Target, a DUF3189 family protein from Alkaliphilus: MKYIYVFKKNDYAALLAAYIHLKMDYKHIKTKAIEPMKLFFMGIDHKLNEVYIIKSSCKIKILINILNGLATIFNHSIIIINLSKYDSFFYRINKKELNRSINKRMLEWRL

Starting antibody Fv: VH: QVQLQESGPGLVKPSQTLSLTCTVSGGSISDSKYGWSWIRQPPGKGLEWIGVILYSGATGYSPSLKSRVSISWDTSKNQFSLKLSSVTPADTAVYYCARGDEEDEAVYFAYWGQGTMVTVSS VL: QSALTQPPSVSGTPGQSVTISCAGANNLLRDDDDVSWYQQLPGTAPKLMIYKVSERPSGIPDRFSGSKSGNTASLTISGLQAEDEADYYCASVIDEPTIVFGTGTKLTVL

Predicted complex (target, then binder):
Amino acid sequence: MKYIYVFKKNDYAALLAAYIHLKMDYKHIKTKAIEPMKLFFMGIDHKLNEVYIIKSSCKIKILINILNGLATIFNHSIIIINLSKYDSFFYRINKKELNRSINKRMLEWRL
Amino acid sequence: QVQLQESGPGLVKPSQTLSLTCTVSGGSISDSKYGWSWIRQPPGKGLEWIGVILYSGATGYSPSLKSRVSISWDTSKNQFSLKLSSVTPADTAVYYCARGDEEDEAVYFAYWGQGTMVTVSS
Amino acid sequence: QSALTQPPSVSGTPGQSVTISCAGANNLLRDDDDVSWYQQLPGTAPKLMIYKVSERPSGIPDRFSGSKSGNTASLTISGLQAEDEADYYCASVIDEPTIVFGTGTKLTVL
């Protein structure tokens, strides 16, 4: 299974979600500019799922359609997780609330 | 209707801390998803965003002022406040408080206080 | 130094159209970035004229219009009136997320 976290503006949120999914230490994440429209492999979880992040340069809905189309053509099983909620200015300022919201969603999703 | 009013001393000596308060009426600063900002304008110059306190209490600051600025609130009085430490004459400006709305990642300021002039002089 | 550059001044005569530009330095205004515009009459607080590039708040005349193409946003004022004489500022959210105002433009109505 391939998990793909999609986002537009909040590089920190994407890294945080991937780190929580992979059970990595996320207390000292340093955000670097992530090149858009490239899949970045983040690791393999304990159930042997692959985890990726991708920064969109287009509307998130368009990127999701492209990823689903590619998965169908190449017969890949993917799960797309849309992090565009966290692209808001308020979430980009409020890392404490961001961390809490992402942790809560990961728990609800059993990741 | 939401209204904002700045208050505080109009004259501050160099090296002291500038302290201003914005009183909000016609809405609660913690009940809605808004940001509460301070913005300043030196005489004859442009607008400069200083920072924000969000409805949640979280703060964000302009990188150029971050080391000297603190924004706080008192929700029981429906007020938020600016402290700018170690002031110099370059901090002389009209100081505005403003409500920031966010829609689809856009932030904009529909409501402003009237502004208060603060002079930094010995 | 502001990341959003505006011309220092523009002028027009009553009834004409004028356009005020707002250009982002080093690709800071991307296609999906939003811009707001503020009018500041002498001695008054700024007033929101345009948000989300082209949306007008209630009470703003439709002779004020906004657009954006590439790295440049524009405020257009048609049917220029003497009361339009003011300073105009753009604003946007830029990286590390910070709110930045443009350098400002003085509009003179001749």

The site centered on a helical, hydrophobic patch of the target formed by Phe89, Phe90 and Ile93. In the starting design, target Phe89 was surrounded by heavy Trp49, Val52 and Val107 and by light Val93, Pro97 and Ile99, while heavy Leu54 lay against target Phe90 and Ile93. The rim was polar: heavy Ser56 hydrogen-bonded to target Asn94, and light Asp32 and Asp33 formed salt bridges with the target's loop residues Lys8 and Lys9, respectively.

All structures here were modeled, so every effect on binding is a prediction and not a measurement. Residues are numbered sequentially along each chain, not by an antibody scheme. Each variant was made from, and compared with, the best design so far, called the template.

## Heavy V52Y

Predicted binding was far weaker with heavy V52Y, and the template was kept. The valine, in CDR-H2, had formed part of the wall around target Phe89. The tyrosine variant could not be placed reliably on the target, so its contacts were unknown. A plausible inference is that a phenolic ring was too large for a space suited to a compact, branched side chain.

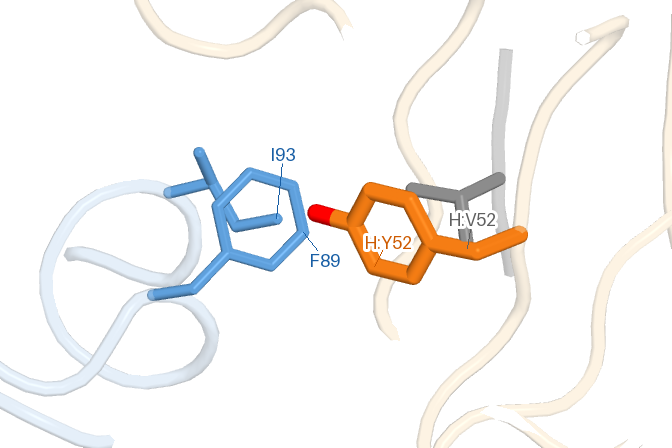
Heavy V52Y is shown with the old side chain in gray, the new one in orange, and target Phe89 and Ile93 in blue. These views use one predicted model apiece and draw its polar contacts as dashes; some don't hold up in repeat predictions, and the text doesn't count them.

## Heavy A58S

Heavy A58S was predicted to be harmless, but it offered no advantage and was not retained. This CDR-H2 alanine had rested against target Asn94. Serine preserved that contact and added a hydrogen bond to the same residue. A hydrogen bond at a polar rim often just replaces one to water, which may explain the lack of gain.

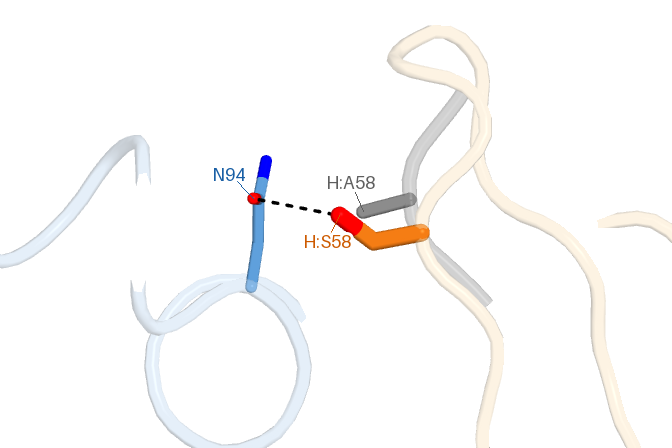
Heavy A58S is shown beside target Asn94.

## Light V93Q

Computed binding went down with light V93Q, so valine stayed. Both side chains at this CDR-L3 position touched target Phe89, but in the variant, light Pro97 lost its contact with target Arg92. The longer, polar glutamine was probably a poorer neighbor for a phenyl ring and may have disturbed the seating of the loop.

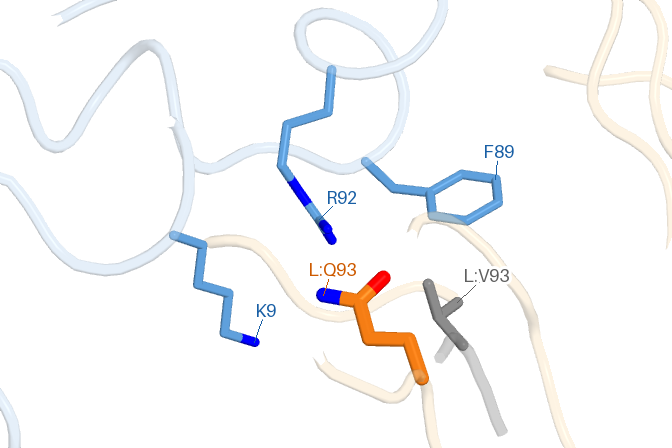
Light V93Q is shown with target Lys9, Phe89 and Arg92.

## Heavy G60P

The heavy G60P variant was expected to be a much weaker binder and was set aside. The glycine, in CDR-H2, had only grazed target Ile93, and the variant gave no dependable model of the complex. With so little direct contact to lose, the likelier cause lay in the backbone: proline restricts its conformation and removes an amide hydrogen.

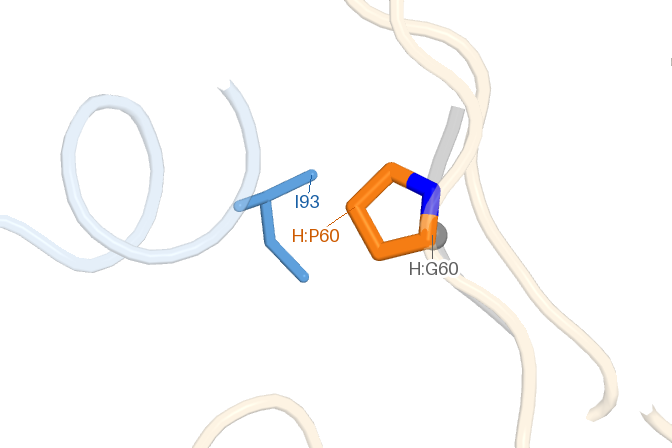
Heavy G60P is shown near target Ile93, with the variant laid onto the template's pose.

## Heavy E102S and light I99M

Together, heavy E102S and light I99M were predicted to be very harmful, and neither was kept. Heavy Glu102, in CDR-H3, had lain against target Ser88 and Phe90 and hydrogen-bonded to the backbone of Phe89. Light Ile99, in CDR-L3, had also touched target Phe89. The variant's placement was too uncertain to show what became of these contacts, and the loss could not be assigned to either substitution alone.

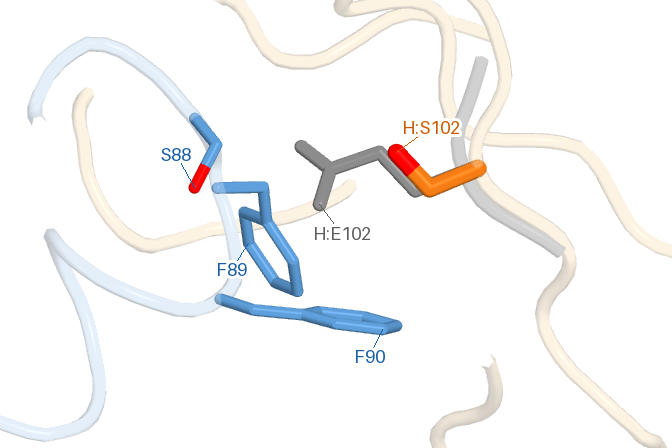
Heavy E102S is shown with target Ser88, Phe89 and Phe90, with the variant superimposed on the template's pose.

## Heavy E105G and light D32N

Combining heavy E105G with light D32N weakened predicted binding, and the template stood. Heavy Glu105, in CDR-H3, had contacted target Asp87 and Ser88, placing like charges close together. Glycine removed that repulsion but made no lasting contact of its own. In CDR-L1, light Asp32 had formed a salt bridge with target Lys8, whereas the neutral asparagine merely brushed Lys8 and Lys9. The lost packing and ion pair may have outweighed any electrostatic relief, although the share of each substitution was unresolved.

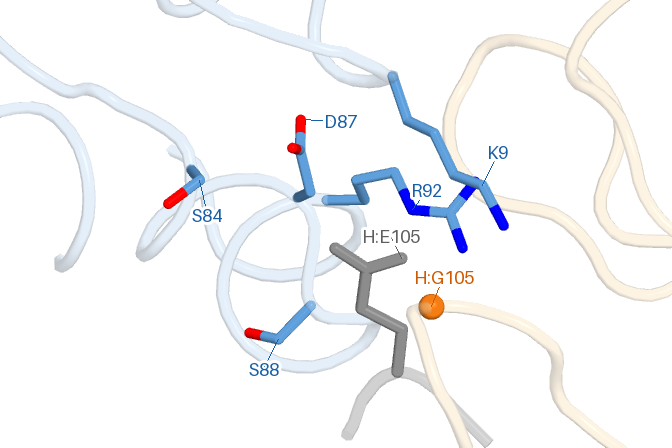
Heavy E105G is shown with target residues including Lys9, Asp87 and Ser88.

## Heavy T59Y

Heavy T59Y left computed binding about where it was and was not adopted. Threonine and tyrosine alike made only glancing contact with target Ile93. The added ring at this CDR-H2 position apparently found no further target surface to cover.

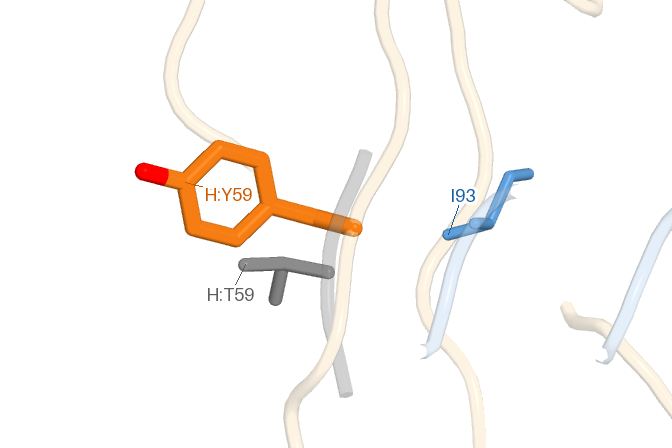
Heavy T59Y is shown near target Ile93.

## Heavy E102L and heavy V107Y

The CDR-H3 substitutions heavy E102L and V107Y were jointly predicted to be harmless, with no gain to carry forward. Leucine gave up the glutamate's hydrogen bond and its contacts with target Ser88 and Phe90, settling against Phe89 instead. Tyrosine touched target Phe89, as valine had.

Elsewhere, heavy Asp104 gained a backbone-to-backbone hydrogen bond with target Phe89, and light Arg30 bonded to the backbone of target Lys8, but heavy Trp49 parted from target Phe89. The gains and losses seemed to cancel. In this combination at least, heavy Glu102 was replaceable.

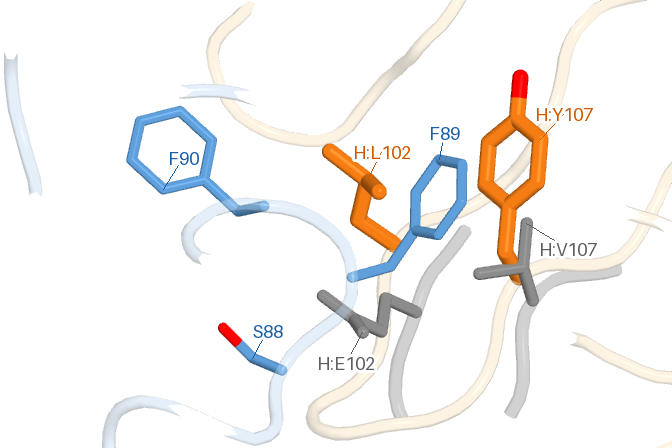
Heavy E102L and V107Y are shown with target Ser88, Phe89 and Phe90.

## Heavy G100L

Computed binding went up with heavy G100L, and this variant became the template. The CDR-H3 glycine had scarcely reached target Phe90, whereas leucine packed against both Phe89 and Phe90. Heavy Glu102 lost its packing against target Ser88. The leucine probably filled empty space beside the aromatic rings, burying enough nonpolar surface to outweigh that loss.

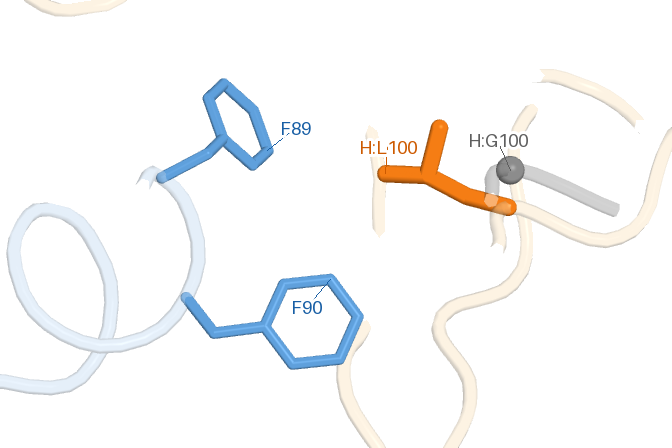
Heavy G100L is shown with target Phe89 and Phe90.

## Light I94D

Light I94D was predicted to be helpful and joined heavy G100L in the template. The CDR-L3 isoleucine had made no persistent contact with the target, while the aspartate engaged target Arg92 through a backbone hydrogen bond. Meanwhile, heavy Glu102 lost a hydrogen bond to the backbone of target Phe90, and light Asp32 lost its packing against target Lys8.

The new contact was not a salt bridge. Aspartate may have favored a suitable loop conformation, or suited the nearby positive charge better than an unused hydrophobic group did.

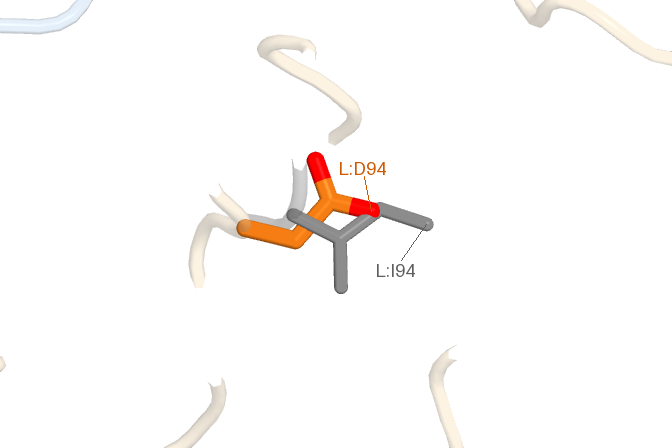
Light I94D is shown with no target residue close enough to be drawn.

## Heavy G35R

Heavy G35R sent computed binding sharply down and was discarded. Like the CDR-H1 glycine it replaced, arginine hardly touched target Phe90, but the contacts of CDR-H3 changed. Heavy Leu100 and Glu102 both came away from target Phe90. The glutamate also traded a hydrogen bond to target Ser88 for packing against Ser88 and Phe89 and a bond to the Phe89 backbone. The pattern suggested that the bulky, charged arginine displaced the neighboring loop while contributing little itself.

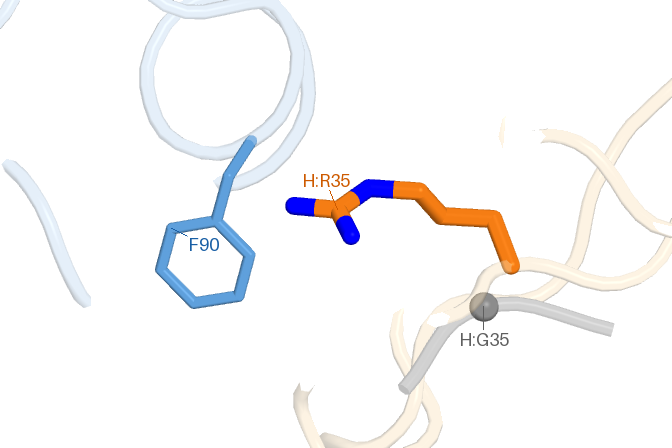
Heavy G35R is shown near target Phe90.

## Heavy L54Y and light I99Y

The variant carrying heavy L54Y and light I99Y was expected to be a stronger binder, and both substitutions entered the template. In CDR-H2, heavy Tyr54 kept the leucine's contacts with target Phe90 and Ile93 and extended to Asn94, while adjacent heavy Tyr55 gained a hydrogen bond to target Glu97. Light Tyr99 lost the isoleucine's contact with target Phe89 and found no stable replacement.

In CDR-H3, heavy Leu100 and Glu102 stopped packing against target Phe90. The glutamate now packed against target Ser88 instead of hydrogen-bonding to it, and it bonded to the Phe89 backbone. Similar shifts had accompanied heavy G35R, so they could not alone explain that variant's decline. Broader coverage by CDR-H2 was a plausible source of the gain here, but neither substitution was tested separately.

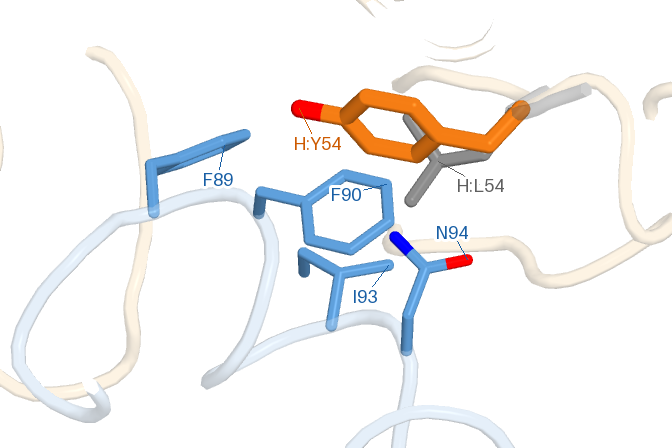
Heavy L54Y is shown with target Phe89, Phe90, Ile93 and Asn94.

## Heavy G60K

Predicted binding was essentially unchanged by heavy G60K, and glycine remained. Lysine made fuller contact with target Ile93, but heavy Trp49 lost target Phe89, and heavy Tyr55 lost both its packing against target Phe90 and its hydrogen bond to Glu97. These changes may have offset one another. Tolerance of a long side chain supported the inference that the earlier proline had acted through the backbone more than through bulk.

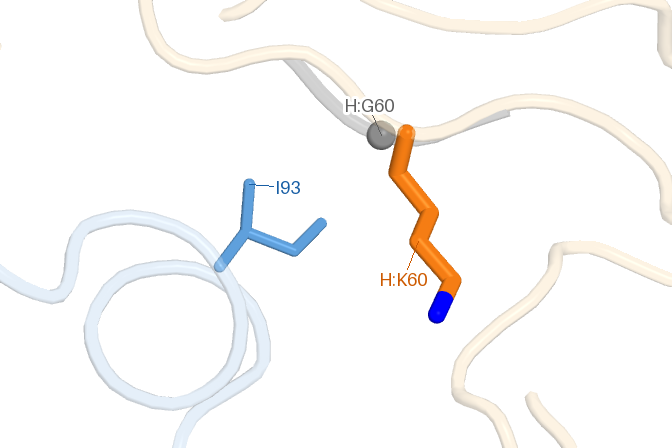
Heavy G60K is shown beside target Ile93.

## Heavy Y54F

Heavy Y54F was predicted to be harmless but no improvement, so the template kept tyrosine. Phenylalanine maintained the contacts with target Phe90, Ile93 and Asn94 and also touched Phe89. The hydroxyl group therefore appeared dispensable, with the ring supplying the packing.

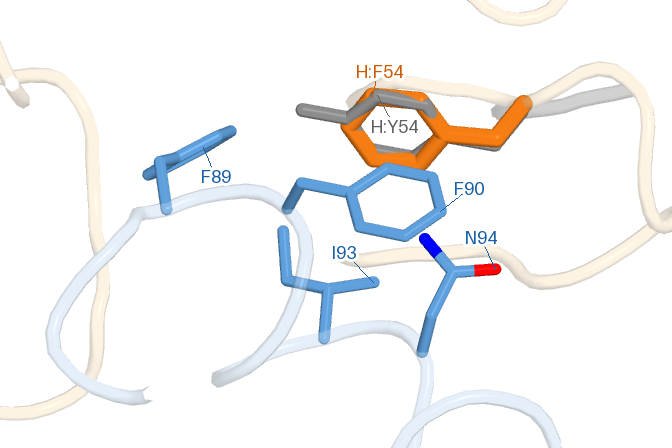
Heavy Y54F is shown with target Phe89, Phe90, Ile93 and Asn94.

## The final design and the site's preferences

The best design carried heavy L54Y and G100L with light I94D and I99Y. Its predicted binding was far stronger than that of the starting Fv, and its interface was modeled with confidence.

Final sequence: VH: QVQLQESGPGLVKPSQTLSLTCTVSGGSISDSKYGWSWIRQPPGKGLEWIGVIYYSGATGYSPSLKSRVSISWDTSKNQFSLKLSSVTPADTAVYYCARLDEEDEAVYFAYWGQGTMVTVSS VL: QSALTQPPSVSGTPGQSVTISCAGANNLLRDDDDVSWYQQLPGTAPKLMIYKVSERPSGIPDRFSGSKSGNTASLTISGLQAEDEADYYCASVDDEPTYVFGTGTKLTVL

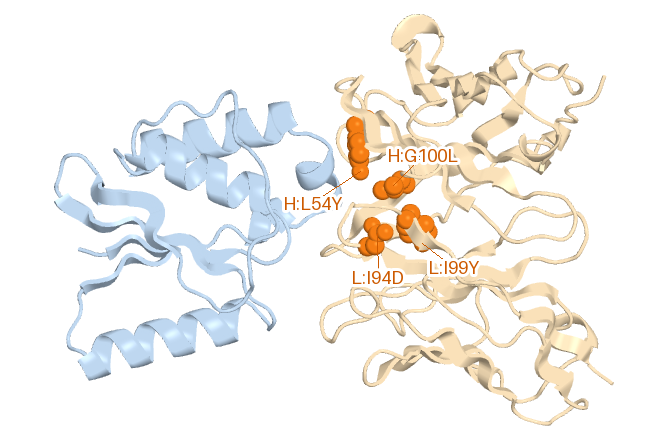
The whole final complex is shown with the target in pale blue, the binder in pale orange, and the side chains that differ from the start as orange spheres.

The predictions favored a nonpolar enclosure for target Phe89, built from heavy Trp49, Val52, Leu100 and Val107 and light Val93 and Pro97. Among these, leucine at heavy 100 gave a gain on its own. Beside target Phe90, Ile93 and Asn94, tyrosine and phenylalanine served about equally at heavy 54, although an aromatic ring's advantage there was seen only together with light Tyr99.

At the rim, the favored design offered polar partners: light Asp32 and Asp33 and heavy Glu105 for the target's Lys8 and Lys9, backbone hydrogen bonds linking light Asp94 and Asp95 to target Arg92, and heavy Ser56 and Tyr55 for target Asn94 and Glu97. Heavy Glu102 bonded to the backbone of target Phe89 and Phe90.

The predictions disfavored a bulky tyrosine at heavy 52, arginine at heavy 35, proline at heavy 60 and a polar glutamine at light 93. They also argued against removing the acids at heavy 105 and light 32 together, and against pairing heavy E102S with light I99M. Extra peripheral contacts at heavy 58 and 60 brought no computed benefit.